The target is anaphase-promoting complex subunit 10 from Macrostomum lignano.

Target sequence: MKLKAQPDYDTQRDEKEGRLRDVSDQAIWWLSSCKPGYGVQNLMSDSLATYWQSDGPQPHLVNIQFRRKTAVCSLCVYVDFKQDESYTPSKLAVKAGNHFQDLEEVESVELLEPSGWVVIDLRSGGRPRRAFILQLVVLANHQNGRDTHLRRIKVLSLAAGGGSGVGDSQQGGGASSLAIFDKIR

Starting nanobody, numbered sequentially along the chain: EVQLVESGGGLVQAGGFLRLSCELRGSTSSSDPVAWFRQAPGKEREFVAGMGVKSFYGEFVKGRFTISRDNAKSTVYLQMSSLKPEDTAIYFCARPGPYGGNPFTGEGAYWGRGTQVTVSS

Here is the predicted structure of the unmutated complex.
């Protein structure tokens, strides 16, 4: 699908209001390649001036491996064609699964000269998608660029039990939080 | 070519301390994940600690071990304290490969040769 970047998107609003949380810190991240000094820490930094730069063959991959099966709502990616030109992604795919052998493409995205946040909906039937692994695949860059830049990635999930306004919804309810069912499953 | 070299193992009494080192050769990324695993005789390897940008620990660790990284030396450390005889094992460091793997299980990893830790009662 074609998506537009949103330069003024406030990725923190739903977090501050207790509806969503960034679960990026619940996963181990690793990349198919990177130029030294331009690695995964730049993808998790709040600075939008730094970036990951690939340094290897296409497609370029961002692997996000959760320790526990995690319910995810969206993947937010910051790109900036105005600064990155031929390093800017033009085609992305998101794969999800429980093992690398069973990853399935769950979304495909085309971008035209994007500058800002690209918000990729990962929900299935309006519900958060449960997975152990997310893989962001950079399939193509603008202007036939070989290597890519991404400046920030957030993985947003529902705020469950631990800090949402629903966190005090009666702990005696066996049918209460999805987090409890996730741990059992 | 990627190579991981563990060191710092040895014999220690219960309650003691050790610091394990994993030197990463052929890697230049300061953010690549590294994990420690251990394997006792007759048991499967189990996850001890993992470090990418943030640290993760096995449930049995309960605050006794700390993983850290010195990027200038391309070395990842496992600081172990309050050691118990049940911590006796060969400790391995691992790094997932570029096309797949699971840093919590070691599937698809590049492995070191391991360093022996023996905790006497």
């Amino acid at each position: 699908m074609k998506l537009k970047a949103q330069p003024d998107y406030d990725t923190q609003r739903d977090e501050k209001e207790g509806r969503l949380r960034d679960v990026s810190d619940q996963a181990i991240w690793w990349l198919s390649s990177c130029k030294p000094g331009y690695g995964v820490q730049n993808l998790m930094s709040d600075s939008l001036a730094t970036y990951w730069q690939s340094d290897g063959p296409q497609p370029h991959l961002v692997n996000i491996q959760f320790r526990r099966k995690t319910a995810v709502c969206s993947l937010c990616v910051y790109v900036d064609f105005k600064q990155d030109e031929s390093y800017t992604p033009s085609k992305l795919a998101v794969k999800a699964g429980n093992h690398f052998q069973d990853l399935e493409e769950v979304e495909s995205v085309e971008l035209l000269e994007p500058s800002g946040w690209v918000v990729i909906d990962l929900r299935s039937g309006g519900r958060p998608r449960r997975a152990f692994i997310l893989q962001l695949v950079v399939l193509a860059n603008h202007q036939n660029g070989r290597d890519t830049h991404l400046r920030r990635i957030k993985v947003l999930s529902l705020a469950a039990g631990g800090g949402s306004g629903v966190g005090d919804s009666q702990q005696g309810g066996g049918a209460s939080s999805l987090a409890i069912f996730d741990k059992i499953r | 070519e990627v190579q991981l070299v563990e060191s710092g193992g040895g014999l220690v009494q219960a309650g003691g301390f050790l610091r394990l080192s994993c030197e990463l050769r052929g890697s230049t990324s300061s953010s690549d994940p590294v994990a420690w695993f251990r394997q006792a005789p007759g048991k499967e390897r189990e996850f001890v600690a993992g470090m990418g940008v943030k640290s993760f620990y096995g449930e049995f660790v309960k605050g006794r071990f700390t993983i850290s990284r010195d990027n200038a030396k391309s070395t990842v450390y496992l600081q172990m304290s309050s050691l118990k005889p049940e911590d006796t094992a060969i400790y391995f460091c691992a790094r997932p490969g570029p096309y797949g793997g699971n840093p919590f299980t070691g599937e698809g990893a590049y492995w070191g040769r391991g360093t022996q830790v023996t905790v006497s009662s």

All structures and binding changes described here are computed predictions, not measurements.

The first mutant is Glu59Tyr, in the binder's CDR2, where the glutamate forms a salt bridge with the target's Arg68. Against the parent sequence, predicted binding gives a large advantage to the parent. The model cannot place the mutant reliably, so there are no new contacts to read. Tyrosine has no charge to offer an arginine, and this parent may depend on that pairing to hold its position.

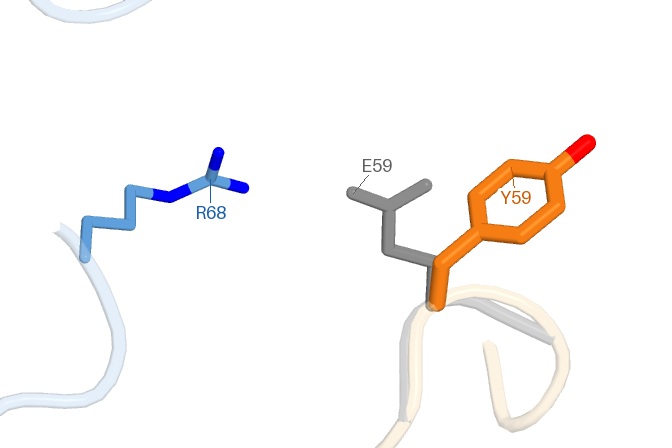
Glu59Tyr, overlaid on the parent's pose, near the target's Arg68, with the old side chain in gray, the new one in orange and target residues in blue. Here and below, any dashes link polar atoms that lie close in one sampled model; only those that persist from model to model count as bonds in the text.

Glu59Lys/Pro98Ser changes the same glutamate along with a CDR3 proline that rests against the target's Ser32. The sequence containing these edits is predicted to bind much more loosely, and again no dependable pose emerges. Lysine would put a positive charge near the target's Arg68, while serine would loosen a backbone that proline restrains. Either could be responsible.

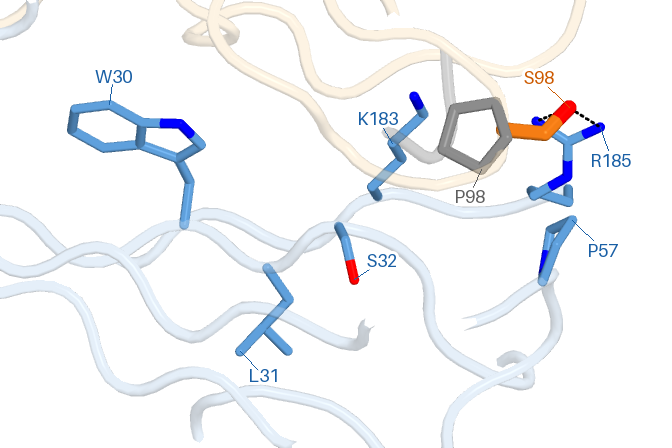
Pro98Ser, with target residues including Trp30, Leu31, Ser32 and Pro57.

In Ser31Ala/Tyr99Leu, the CDR1 serine being replaced sits against the target's Val40, and the CDR3 tyrosine only grazes the target's Pro57, Leu61 and Phe100. With these edits, the binder is expected to bind far less avidly. Its placement is too uncertain to interpret. Both edits remove a hydroxyl and one also removes an aromatic ring, but we cannot tell which loss matters.

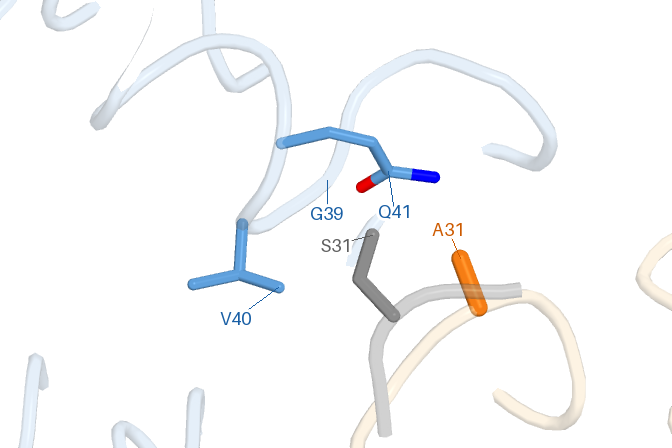
Ser31Ala beside the target's Gly39, Val40 and Gln41.

Pro103Leu replaces a CDR3 proline that lies against the target's Ile28 and Gln65. With the leucine in place, the modelled target is engaged about as well as by the parent sequence. The proline's packing gives way to a backbone hydrogen bond with the target's Gln65, and the binder's Glu107 loses its hydrogen bond to the target's Gln101. Gains and losses seem to cancel, and the edit is not kept.

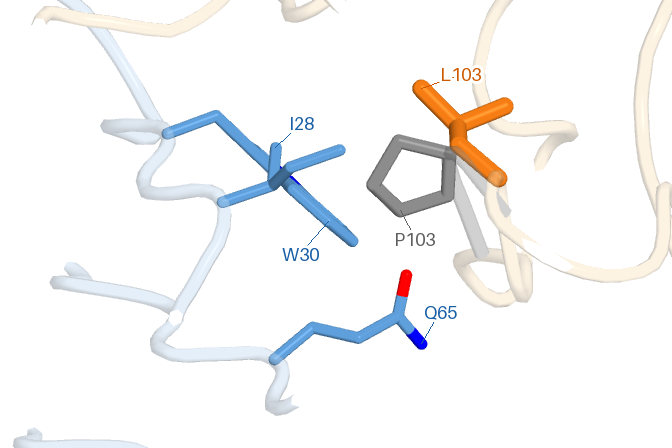
Pro103Leu with the target's Ile28, Trp30 and Gln65.

Next is Phe56Val/Pro96Leu. The CDR2 phenylalanine covers the target's Gln26, Ala27 and Ile28, and the CDR3 proline leans on the target's Trp30. For the binder carrying these edits, predicted association is strongly disfavored relative to the parent sequence, and the model finds no convincing arrangement. The replacements are still hydrophobic, so shape is a likely issue: valine cannot cover what a phenyl ring does, and leucine is bulkier than proline and constrains the backbone less. Their separate effects are unknown.

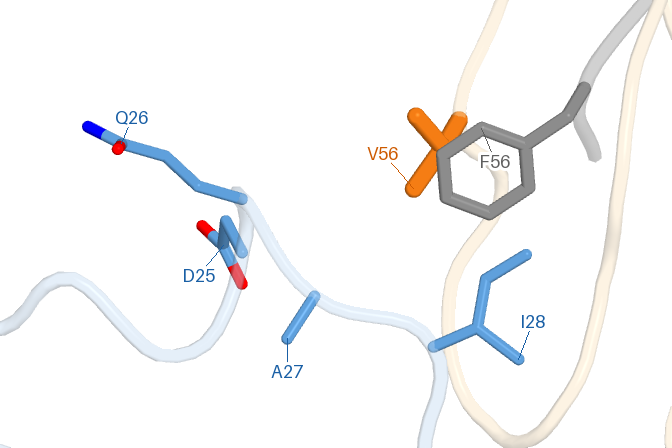
Phe56Val with the target's Asp25, Gln26, Ala27 and Ile28.

Ser55Ala/Asn102Asp alters a CDR2 serine with no lasting target contact and a CDR3 asparagine that packs against the target's Gln65. Compared with the parent sequence, the predicted advantage goes to the mutant, which becomes the new parent.

Ala55 stays clear of the target, and Asp102 only brushes the target's Gln65 and Phe100. The gains are elsewhere in CDR3. The binder's Tyr99 now packs on the target's Ser32 and makes a backbone hydrogen bond to the target's Gln135, while the binder's Glu107 trades its hydrogen bond to Gln101 for packing on neighboring Phe100. The loop appears to settle into a better fit, though neither edit can be credited alone.

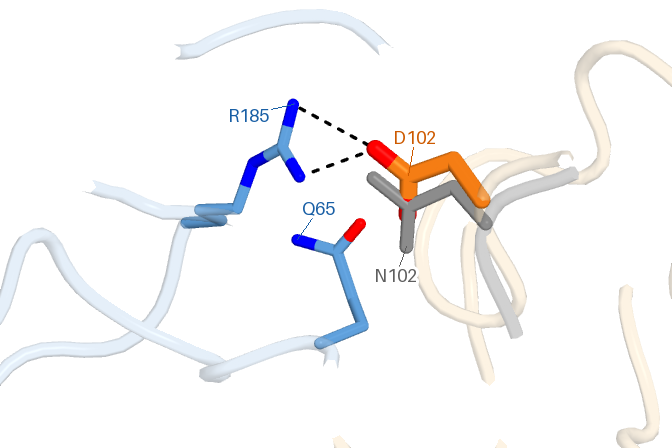
Asn102Asp with the target's Gln65 and Arg185.

Glu107Gly removes the CDR3 side chain that now lies on the target's Phe100. The sequence containing it is predicted to bind with essentially unchanged tightness. Glycine hardly reaches Phe100, and the binder's framework residue Phe47 comes off the target's Arg67. Neither contact seems to contribute much, and the parent is retained.

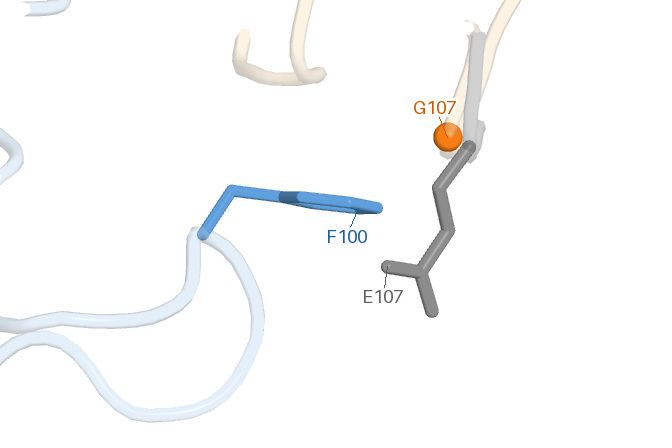
Glu107Gly near the target's Phe100, with the parent overlaid on the mutant's pose.

Glu59Tyr now returns in the current parent, where the glutamate has no salt bridge and only skims the target's Arg67. With this edit, the modelled binder may well bind just as before. The tyrosine packs on and hydrogen-bonds to Arg67, while the binder's Phe47 loses contact with that arginine. The edit is not kept, but the contrast with the first mutant is instructive. The same substitution is probably harmless here because there is no longer a salt bridge to lose.

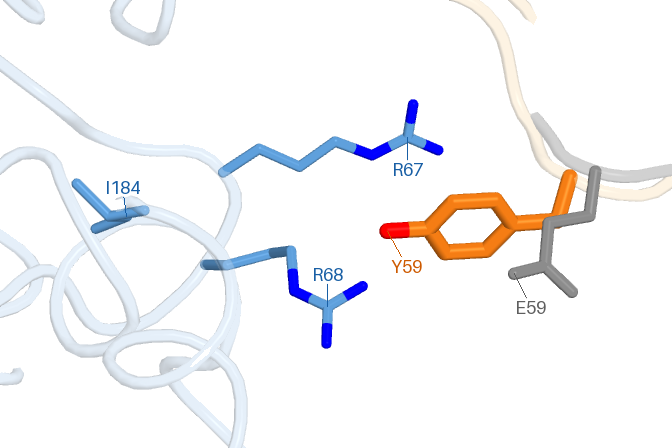
Glu59Tyr with the target's Arg67, Arg68 and Ile184.

Gly100Leu/Glu107Phe puts larger hydrophobic residues at two CDR3 positions. The glycine lightly touches the target's Trp30, Asn63 and Phe100, and the glutamate rests on that same phenylalanine. With these edits in place, the target is predicted to be engaged far worse than by the parent sequence.

Leu100 does pack on the target's Phe100, but Phe107 merely grazes the target's Gln101. The binder's Ser31 loses its packing and hydrogen bond with the target's Val40, and the binder's Phe47 leaves the target's Arg67. The salt bridge from the binder's Glu59 to the target's Arg68 returns without rescuing the result. Added bulk may disturb how the loop sits, or the loop may need glycine's flexibility. Position 107 tolerates losing its side chain, but that does not show it can accept a ring, so both edits remain suspects.

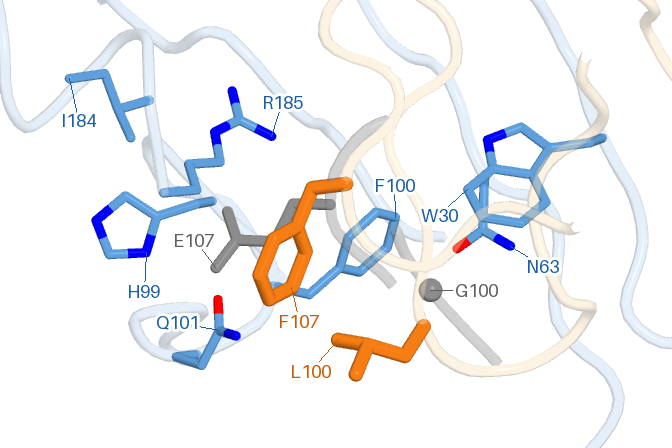
Gly100Leu/Glu107Phe with target residues including Trp30, Asn63, Phe100 and Gln101.

Pro33Ala changes a CDR1 proline that packs against the target's Ile28 and Trp30. For the binder carrying it, predicted association is favored over the parent sequence, and this mutant becomes the parent. Alanine keeps the contact with Trp30 and gives up Ile28. The binder's Ser31 also lets go of the target's Val40, and its Phe47 of the target's Arg67. These losses do not explain an improvement. Perhaps a smaller, less rigid residue lets the surrounding loops seat more comfortably.

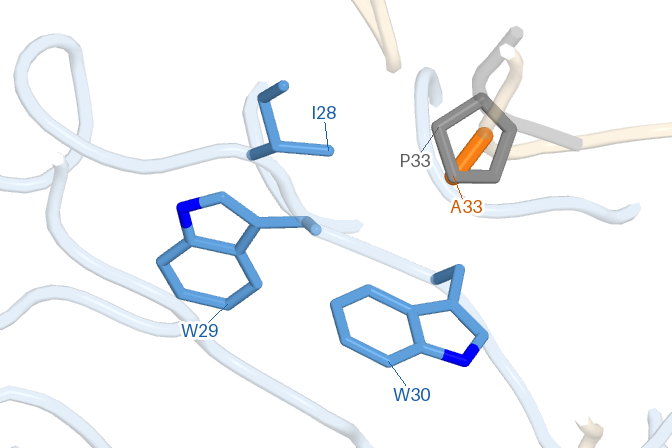
Pro33Ala with the target's Ile28, Trp29 and Trp30.

Gly58Ser adds a small polar side chain in CDR2, where the glycine makes only glancing contact with the target's Arg67. Against the parent sequence, predicted binding is a tie. Serine touches Arg67 just as lightly, suggesting that there is room for it but nothing to gain. Glycine stays.

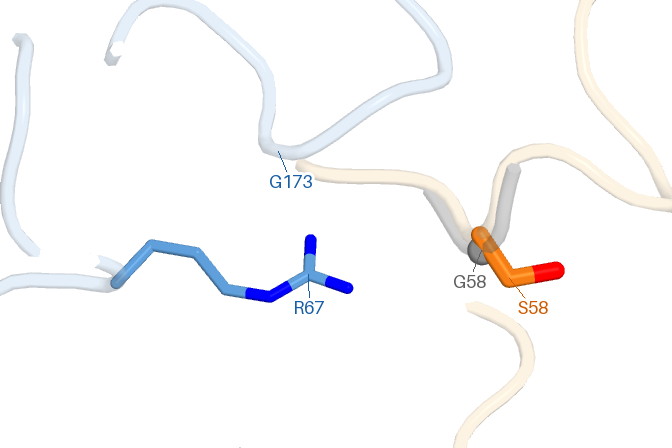
Gly58Ser near the target's Arg67 and Gly173, with the parent overlaid on the mutant's pose.

Phe56Tyr adds a hydroxyl to the CDR2 ring that covers the target's Gln26, Ala27 and Ile28. The sequence containing it is predicted to bind more loosely, so it is set aside. Yet tyrosine preserves the packing and adds hydrogen bonds to the target's backbone at Asp25 and Ala27, so the contacts alone do not account for the decline. A hydroxyl must give up water to enter an interface, and its new bonds may not repay that cost or may strain the ring's position.

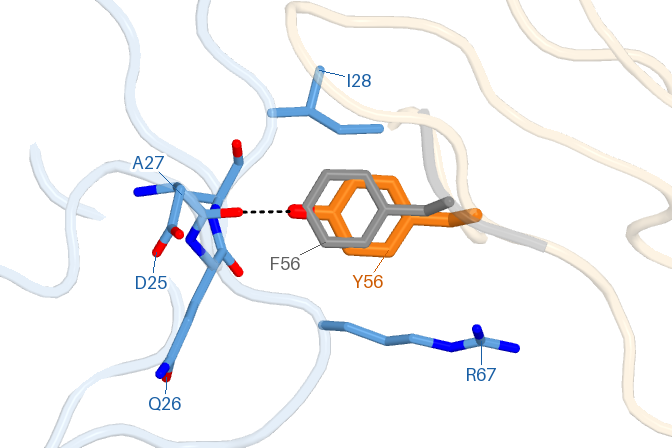
Phe56Tyr with the target's Asp25, Gln26, Ala27, Ile28 and Arg67.

Pro103Leu is tested again, in a parent whose proline nestles against the target's Ile28, Trp30 and Gln65. With this edit, the binder is expected to bind less avidly, and the proline is retained. Leucine packs on Ile28 and makes a backbone hydrogen bond to Gln65, which also gains a hydrogen bond from the binder's Asp102. However, the binder's Tyr99 loses its hold on the target's Ser32 and Gln135, and its Glu107 leaves the target's Phe100. Those contacts had not formed when this edit was neutral. Proline probably supports the improved CDR3 arrangement, so replacing it now costs more.

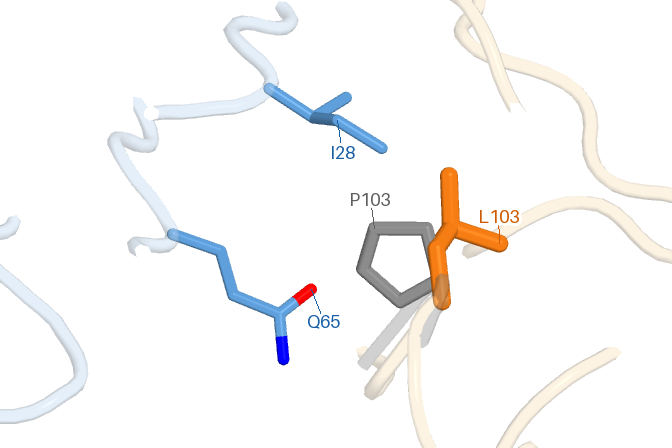
Pro103Leu with the target's Ile28 and Gln65, the parent overlaid on the mutant's pose.

Gly52Ala/Tyr99Trp enlarges two residues. The CDR2 glycine brushes the target's Ile28 and Trp29. The CDR3 tyrosine packs on the target's Ser32 and Leu61, hydrogen-bonds to the backbone of the target's Pro57, and uses its own backbone to bond to the target's Gln135. With these edits in place, the modelled target is engaged as well as by the parent sequence, which stays unchanged.

Ala52 remains a marginal contact, now also near the target's Val40. Trp99 keeps the Ser32, Leu61 and Gln135 interactions and swaps the bond to Pro57 for packing on the target's Pro59. This site seems to accept either large aromatic, although the two edits could be offsetting each other.

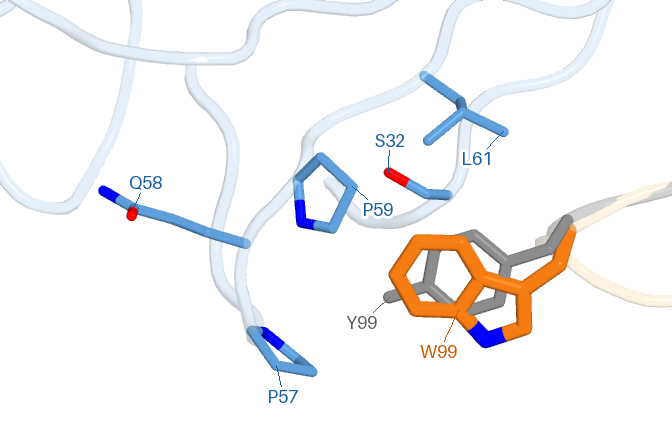
Tyr99Trp with the target's Ser32, Pro57, Gln58, Pro59 and Leu61.

Thr28Ile/Phe104Asp changes a CDR1 threonine with no persistent target contact and a CDR3 phenylalanine that packs among the target's Ile28, Gln65, Phe66 and Arg67. For the binder carrying these edits, predicted association is disfavored relative to the parent sequence, and they are dropped.

The binder shifts on the target. Its new isoleucine just reaches the target's Cys34, Asp104 barely meets the target's Gln101, and its Ser27 forms hydrogen bonds with the target's Cys34 and Asp55. Meanwhile the binder's Ala33 leaves the target's Trp30, and its Val53 leaves the target's Val40 and Gln41. Replacing a well-packed ring with a small charged group plausibly removes an anchor, though that edit is not tested alone.

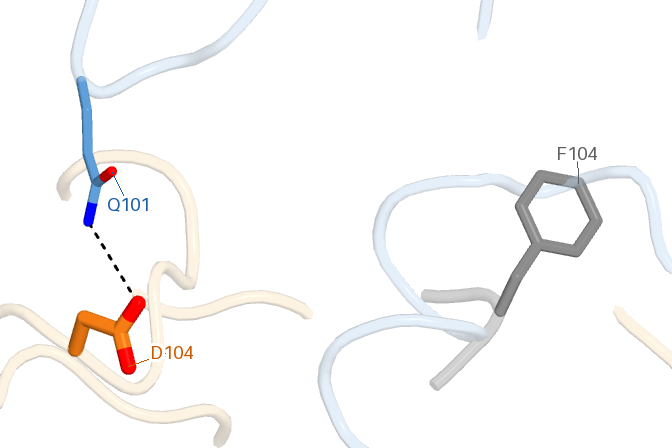
Phe104Asp near the target's Gln101, with the parent overlaid on the mutant's pose.

The best design overall carries Pro33Ala/Ser55Ala/Asn102Asp. It is predicted to bind far better than the starting nanobody, with a confidently modelled interface.

Its sequence: EVQLVESGGGLVQAGGFLRLSCELRGSTSSSDAVAWFRQAPGKEREFVAGMGVKAFYGEFVKGRFTISRDNAKSTVYLQMSSLKPEDTAIYFCARPGPYGGDPFTGEGAYWGRGTQVTVSS

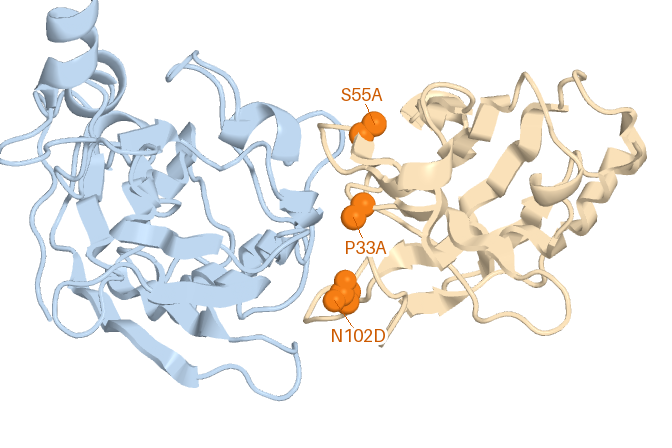
The whole final complex, with the target in pale blue, the binder in pale orange and the side chains that differ from the start as orange spheres.

The predictions favor a binder that covers the target's strand around Ile28 and Trp30, and the nearby stretch from Gln65 to Arg67, with closely fitting nonpolar side chains. On the binder, that means phenylalanine at 56 and 104, proline at 103, and alanine rather than proline at 33. The binder's Pro96 and Pro98 rest on the target's Trp30 and Ser32, and its Val53 covers the helical patch of Val40, Gln41 and Met44, though none of these is tested alone. Binder position 99 suits a large aromatic against the target's Ser32 and Leu61. Hydrogen bonds from the binder's backbone at Tyr57, Gly97, Pro98 and Tyr99 reach the target's Arg67, Trp30, Asn63 and Gln135, respectively. Ala55 and Asp102 are favored as a pair, apparently through indirect effects.

In the improved designs, binder positions 58, 59 and 107 tolerate the single edits tried but gain nothing from them. The predictions argue against a hydroxyl on the binder's Phe56, leucine at 103 once CDR3 has settled, and added bulk at 100 and 107 together. Less directly, they argue against replacing the rings at 56 and 104 with small side chains. What they favor is preserving the fit of the loops, even where an edit offers extra hydrogen bonds.